The target is a DUF5606 domain-containing protein from Bacteroidota.

Target sequence: MNLEKYVAVSGMPGIFKLVSTRNNGLLVADMDTEKTKFYTMRKHQFTPLGSVAIYTYGDAVAIGDVFKAMHDQQAENPILEPNAPAPQLFDYFDKILPDFDRDRVFISDIKKVIKWYNFLDKRNALDFSGKDAKSEEE

Starting antibody Fv, numbered sequentially along each chain: VH: QVQLVQSGAEVKKPGASVKVSCKASGYEFTKMSINWVRQAPGQGLEWMGDISPHNRNAQYDKKFQGRVTMTRDTSISTAYMELSRLRSDDTAVYYCARLNPQDFFARGFSVWGQGTTVTVSS VL: DIQMTQSPSFLSASVGDRVTITCRASQGVSKGFAWYQQKPEKAPKRLIYAAYVLSSGVPSRFSGSGSGTEFTLTISSLQPEDFATYYCQQGRSKPSTFGQGTKLEIK

In silico complex, binder last:
Amino acid sequence: MNLEKYVAVSGMPGIFKLVSTRNNGLLVADMDTEKTKFYTMRKHQFTPLGSVAIYTYGDAVAIGDVFKAMHDQQAENPILEPNAPAPQLFDYFDKILPDFDRDRVFISDIKKVIKWYNFLDKRNALDFSGKDAKSEEE
Amino acid sequence: QVQLVQSGAEVKKPGASVKVSCKASGYEFTKMSINWVRQAPGQGLEWMGDISPHNRNAQYDKKFQGRVTMTRDTSISTAYMELSRLRSDDTAVYYCARLNPQDFFARGFSVWGQGTTVTVSS
Amino acid sequence: DIQMTQSPSFLSASVGDRVTITCRASQGVSKGFAWYQQKPEKAPKRLIYAAYVLSSGVPSRFSGSGSGTEFTLTISSLQPEDFATYYCQQGRSKPSTFGQGTKLEIK
């Protein structure tokens, strides 16, 4: 799964596609309208999803692998609503990532993982095949 | 304004212990971990461990296991690092550092203390 | 543990030069990667996080790129205040590890 083209922007809902990097900000595209907008690093913080990993008591696990576990388990372990009670969210995440670091992962982190999964899944942006599909124009 | 202010320089003999304090201000202390990093003279940065933001659990690099204790006192927003059985190669500047509050993933340390020089000599 | 190797270890350059520093991780770290600037007797200052995102207050002449195992820091037009030691860091795996440093001196 390749998440390098996706970025979250502070203060803005949802996830954007990265169009280009510049020295003073990011040019991103809305995933629904495809309209581009420039966000400055002076006003915004950026979370490229390719940089996101979930702490465990061992190595951190890339969020793409967490998304795959959520997808693969959903028949036996339905994805909870982000506003579910905290004990239920912890129990859910125990099944998704049994070794997750309970000392460093907050409930708000779990909620954000679920929100990001749902946002990308609704838009068919998650590729669980294990590699990128490529056009013949390589 | 976010700040981490560390205790002053220390001179110790081999075999002694040192306890460095790191007082935080300008943010909600219990929401972020405090990490400890050291730098020997003329050398690079070495991560030592951290202490959990919402409980007292600490994690240490295996190099320091058995010699380091990281604690905190939330009533005064202060973290502590104690290193025991000091050796001459423990001579270094010891930094406390904080993850950015928007960095619930491993993005590095946005705020650093000024450093505490610990000199171990006979 | 993931080893971080910087190149070069030492660099002499003039004001106005374009400077590139590279860092190689022994294992993939994706974009879980940061750059720091450290001046003598000062704490490190984070320049770049997530491999390419500039920290607030950092001049736009600094830029970062890379993913996985190879990363670069570029200073497009070197200024007098840029003479310092630069460190890379991976934060994907515990223990978090730093490169050995690149000392940038004025020529």

All structures and binding outcomes here are computed predictions, not laboratory measurements.

## Heavy-chain D50S

Engineered into the starting antibody, the first template, heavy-chain D50S loosens predicted binding. The mutation removes a negative charge from CDR-H2, but neither antibody can be placed reliably on the target, so no contact explains the loss. The aspartate stays.

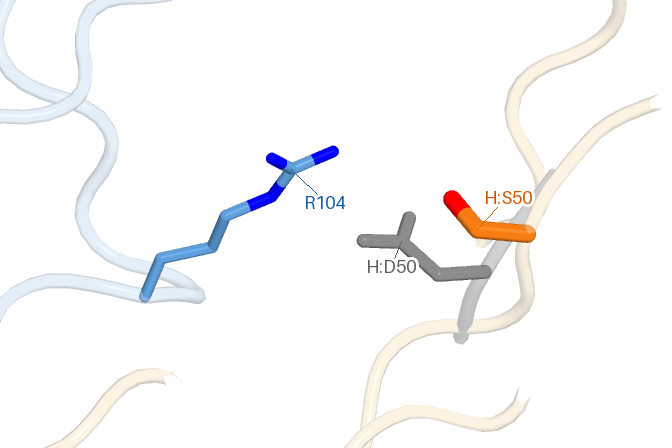
Heavy-chain D50S near target R104, with the old side chain in gray, the new one in orange and the target in blue. In every panel, a dashed line is a polar contact in that particular model; the discussion ignores those that don't recur across predictions.

## Heavy-chain F104Y and F105I, light-chain K31H

The predicted consequence of heavy-chain F104Y and F105I in CDR-H3, with light-chain K31H in CDR-L1, is essentially unchanged binding. The mutant still has no dependable docked position, and the template stands.

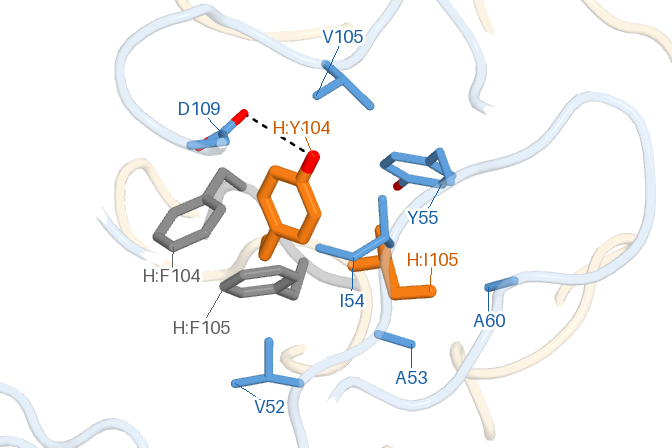
Heavy-chain F104Y and F105I near target V52, I54, Y55 and D109.

## Light-chain P95S

When light-chain P95S is introduced, predicted binding improves greatly. A well-defined complex appears, although this CDR-L3 serine makes no lasting contact with the target. Proline restricts the backbone, so its removal may let the loop adopt a more suitable shape. This mutant becomes the template.

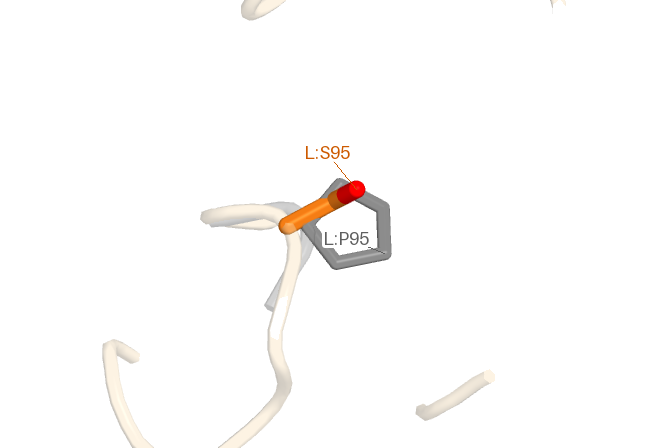
Light-chain P95S, with no target residue near enough to be drawn.

## Light-chain K94R

With light-chain K94R present, the antibody's hold is expected to loosen sharply. In the template, the backbone of this CDR-L3 lysine hydrogen-bonds to target D59. Arginine instead lies against target Y57, bonds to its backbone and forms a salt bridge with target D101, but also approaches the positive target R104. Repulsion and the lost bond may outweigh the additions. Lysine is retained.

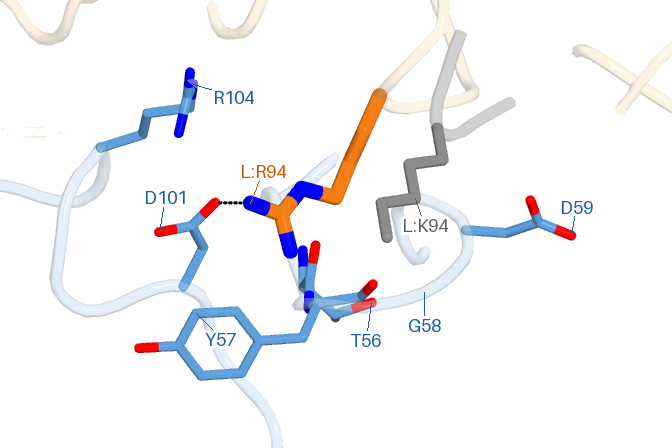
Light-chain K94R among target Y57, D59, D101 and R104.

## Heavy-chain S52A, light-chain R92L

Given heavy-chain S52A and light-chain R92L, the antibody is predicted to bind better. In CDR-H2, the serine's hydrogen bond to the target D103 backbone gives way to alanine packing against target D103 and R104. In CDR-L3, leucine keeps the backbone pairing with target A60 and rests on that residue rather than on target A53 and A62.

Light-chain K94 also gains contact with target G58, while heavy-chain H54 leaves target R104. Smaller nonpolar groups may fit these loops more closely, though neither mutation can be credited alone. Both enter the template.

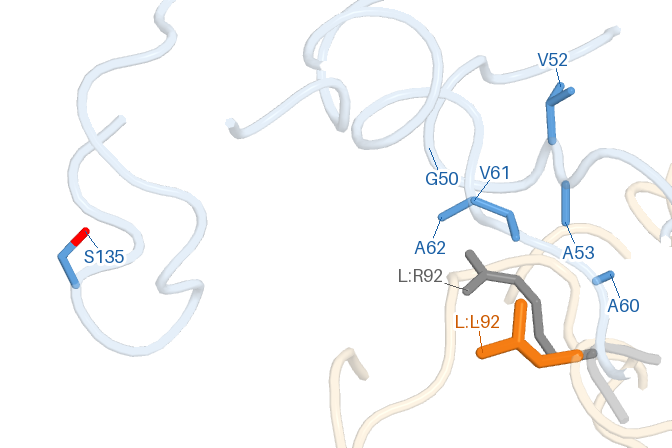
Light-chain R92L beside target A53, A60 and A62.

## Heavy-chain Q102Y, F104Y and R107D

Built into the template's CDR-H3, heavy-chain Q102Y, F104Y and R107D greatly loosen modelled binding. Heavy-chain Y102 meets target Q45, and heavy-chain Y104 hydrogen-bonds to target Y55 and D109 but gives up phenylalanine's packing against target V52, A53 and I54. Aspartate replaces none of the arginine's hydrogen bonds to target Q45, T47 and the F46 backbone. These losses plausibly dominate, and the mutations are dropped.

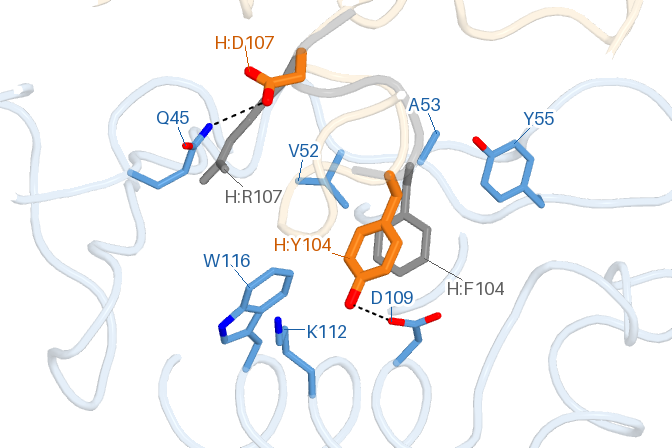
Heavy-chain F104Y and R107D with target Q45, V52, Y55 and D109.

## Heavy-chain F104R

The computed consequence of heavy-chain F104R is stronger binding. Phenylalanine lies against target V52, A53, I54 and the acidic D109. Arginine forms a salt bridge with that aspartate and a hydrogen bond to the backbone of target R104, suggesting that charge pairing more than repays the lost ring. Elsewhere, heavy-chain K31 reaches target F106, and heavy-chain R107 loses its bond to target F46. The mutation is carried forward.

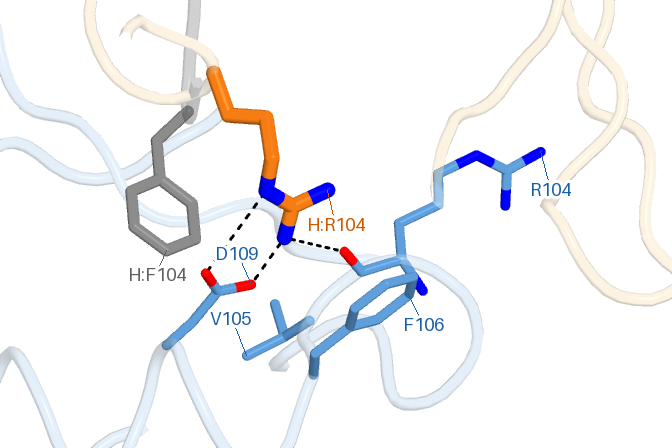
Heavy-chain F104R near target R104 and D109, with the old binder overlaid on the new pose.

## Heavy-chain F105L

When heavy-chain F105L is introduced, predicted binding holds steady. The CDR-H3 phenylalanine touches target V52, I54, D109 and W116, whereas leucine reaches only V52. The ring's wider contacts therefore seem dispensable. The template is unchanged.

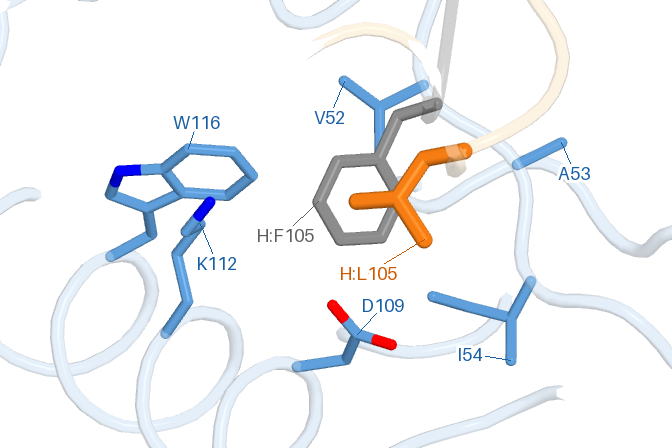
Heavy-chain F105L with target V52, I54, D109 and W116.

## Heavy-chain D50Y, F105K and R107F

With heavy-chain D50Y, F105K and R107F in place, the predicted hold loosens drastically. In the template, heavy-chain D50 forms a salt bridge with target R104, F105 occupies a largely hydrophobic patch, and R107 leans on target Y55. The mutant cannot be docked with confidence. Removing the acid and putting a charge in the patch are both plausible causes. None of these mutations is kept.

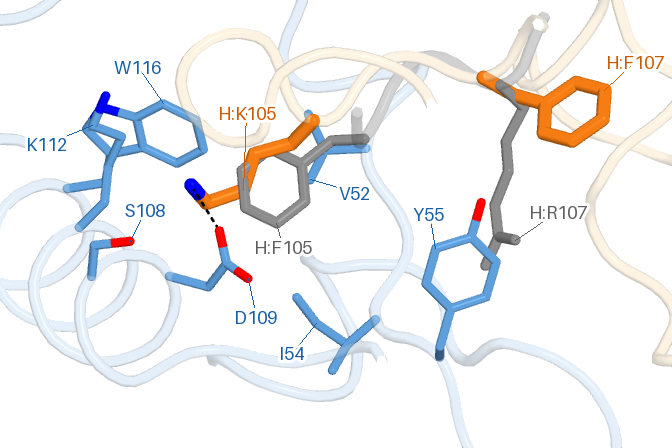
Heavy-chain F105K and R107F near target V52, I54, Y55 and W116.

## Heavy-chain Q59W and A106Q, light-chain A50K

If given heavy-chain Q59W and A106Q with light-chain A50K, the antibody is expected to bind far worse. The original glutamine in CDR-H2 rests on target R104, the CDR-H3 alanine grazes target S51, and the CDR-L2 alanine meets target P48. Every replacement is larger, so crowding may explain why no reliable complex emerges, though the responsible site is unknown. The template stands.

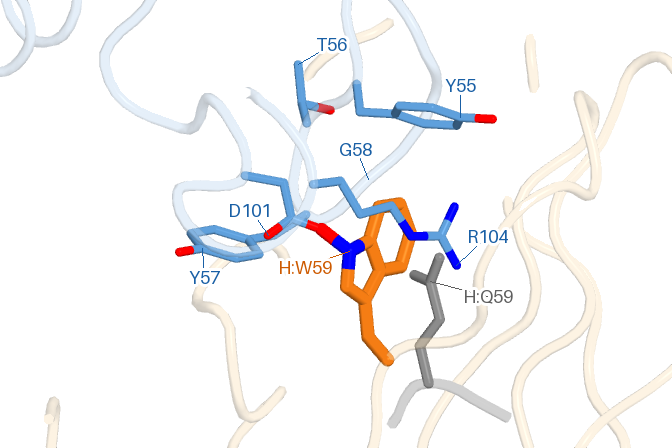
Heavy-chain Q59W beside target Y57, D101 and R104.

## Heavy-chain F105L, light-chain S30K and K31L

Engineered together, heavy-chain F105L and light-chain S30K and K31L tighten predicted binding. Heavy-chain L105 again touches only target V52. In CDR-L1, light-chain K30 reaches target A62, whereas serine merely brushes target G50 and S51. Light-chain L31 loses lysine's salt bridge with target E4 but still lies against E4 and S51, and now packs against target G50 while keeping their backbone hydrogen bond. Light-chain S67, in the framework, gains a hydrogen bond to target E4, and heavy-chain K31 eases away from target F106.

Since F105L alone is neutral, the gain probably depends on one or both light-chain mutations. All three join the template.

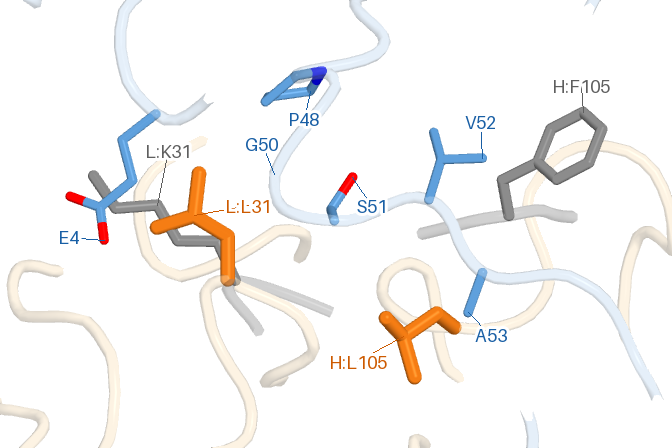
Heavy-chain F105L and light-chain K31L near target E4, G50, S51 and V52, with the old binder overlaid on the new pose.

## Heavy-chain N100D

The modelled result of heavy-chain N100D is preserved binding. The CDR-H3 asparagine has no persistent target partner and aspartate only skims target Q45, so the new charge apparently has little to act on. Heavy-chain K31 regains target F106 without evident benefit. The mutation is not adopted.

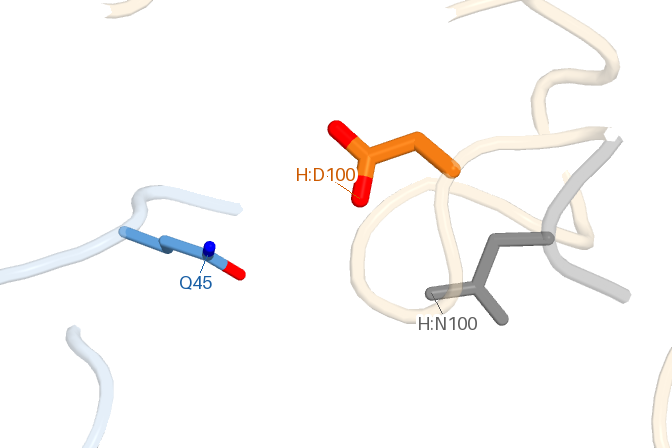
Heavy-chain N100D near target Q45.

## Heavy-chain A106V

When heavy-chain A106V is introduced, computed binding stays level. Both residues sit against target S51, suggesting that this CDR-H3 site accepts a little more bulk without rewarding it. Alanine remains.

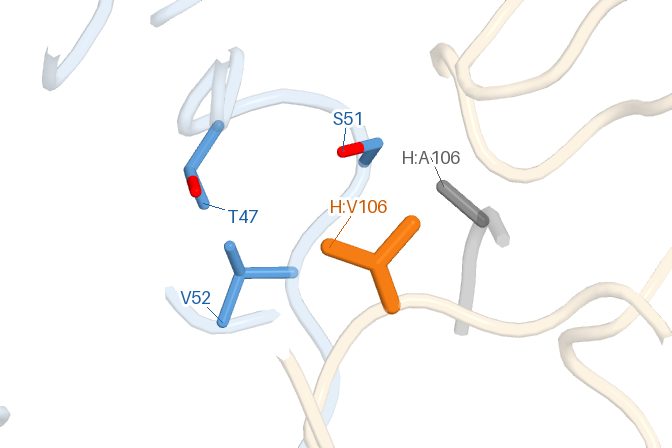
Heavy-chain A106V near target T47, S51 and V52, with the old binder overlaid on the new pose.

## Heavy-chain K31D

With heavy-chain K31D present, the antibody is predicted to keep its hold. Either side chain only grazes target F106, which may be why reversing this CDR-H1 charge matters so little. The template keeps lysine.

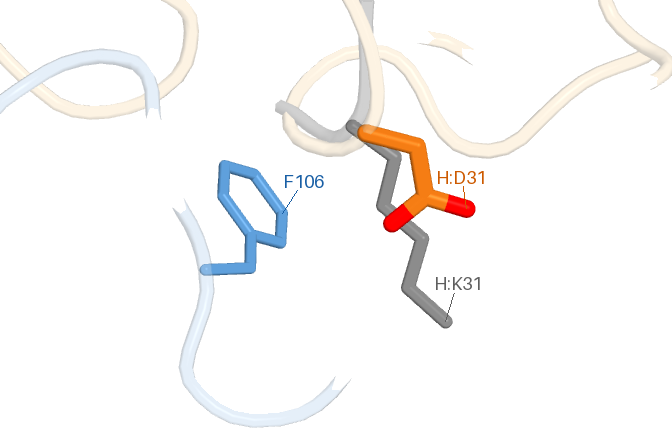
Heavy-chain K31D beside target F106.

## Heavy-chain D103N

Given heavy-chain D103N, the antibody is expected to bind much as before. The CDR-H3 aspartate makes glancing contact with target T47, while asparagine settles against it and forms a hydrogen bond. That bond may simply replace one to water. The mutation is left out.

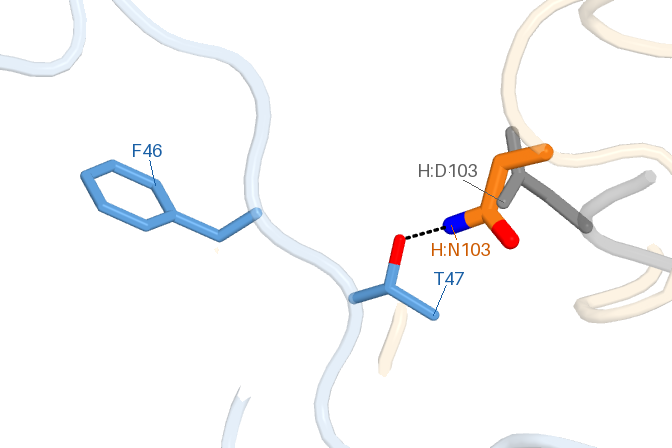
Heavy-chain D103N with target F46 and T47.

## Light-chain L31V

Placed in the template, light-chain L31V severely loosens predicted binding. Valine touches target A53, abandoning leucine's contacts with target E4, G50 and S51, including the backbone bond. New hydrogen bonds join light-chain G32 to target S51 and light-chain S95 to target D59, and light-chain L92 meets target Y55. However, heavy-chain A52 and light-chain K30 lose their packing. The shorter, beta-branched side chain appears to shift the wider interface, and leucine is retained.

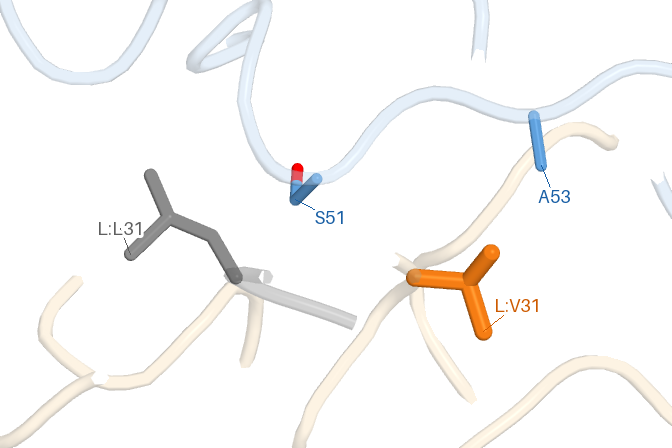
Light-chain L31V near target S51 and A53, with the old binder overlaid on the new pose.

## Heavy-chain N55R, light-chain K30Y

The predicted consequence of heavy-chain N55R with light-chain K30Y is weaker binding. In CDR-H2, a hydrogen bond to target D103 becomes a salt bridge, while in CDR-L1 tyrosine keeps the contact with target A62. Heavy-chain L105 gains target W116, and light-chain Y52 loses target L26. These exchanges do not clearly explain the decline. Neither mutation is kept.

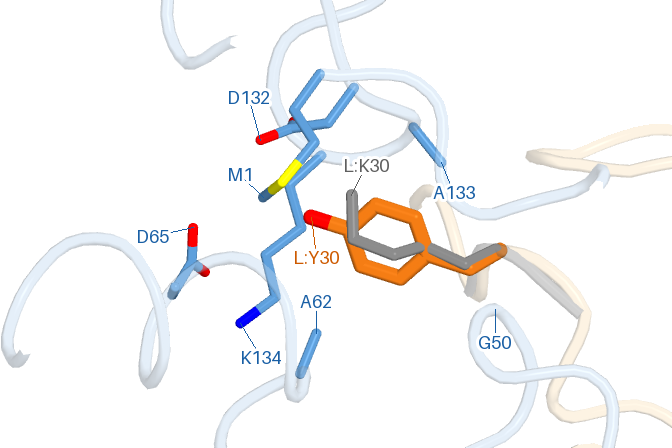
Light-chain K30Y near target G50, A62 and D65.

## What the target favors

The best design carries heavy-chain S52A, F104R and F105L with light-chain S30K, K31L, R92L and P95S. Its interface is confidently modelled, and it is predicted to bind far better than the starting antibody.

Final sequence: VH: QVQLVQSGAEVKKPGASVKVSCKASGYEFTKMSINWVRQAPGQGLEWMGDIAPHNRNAQYDKKFQGRVTMTRDTSISTAYMELSRLRSDDTAVYYCARLNPQDRLARGFSVWGQGTTVTVSS VL: DIQMTQSPSFLSASVGDRVTITCRASQGVKLGFAWYQQKPEKAPKRLIYAAYVLSSGVPSRFSGSGSGTEFTLTISSLQPEDFATYYCQQGLSKSSTFGQGTKLEIK

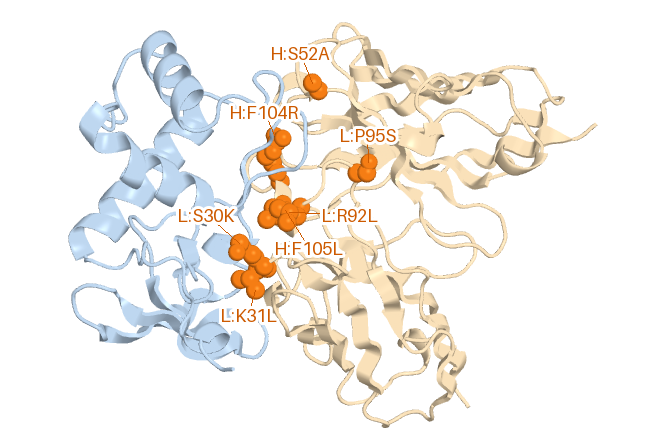
The final complex, with the target in pale blue, the binder in pale orange and side chains that differ from the start as orange spheres.

The predictions favor a heavy chain gathered around the target loop bearing D103, R104 and F106. Target R104 takes a salt bridge from the acidic heavy-chain D50 and packing from heavy-chain A52 and Q59. Heavy-chain N55 and N57 hydrogen-bond to target D103, while heavy-chain P53 and H54 cover target F106. Arginine is preferred to phenylalanine at heavy-chain 104, where its bond to the target backbone persists in the final model, although its salt bridge is no longer evident. Leucine or phenylalanine serves at heavy-chain 105, and alanine or valine at 106.

In the light chain, they favor serine over proline at 95, lysine over arginine at 94 and leucine over valine at 31. Backbone hydrogen bonds link light-chain L31, L92 and K94 to target G50, A60 and D59, respectively. Light-chain A50, Y52, V53 and L54 supply a largely nonpolar surface for target L18, L26, M41, F46 and P48.

The predictions discourage enlarging heavy-chain 59 and 106 and light-chain 50 together, as well as replacing heavy-chain D50. Both combinations that remove heavy-chain R107 also fare badly, though its own role is not isolated. An added salt bridge is no guarantee of better predicted binding, especially when it comes beside a like charge or costs a backbone hydrogen bond.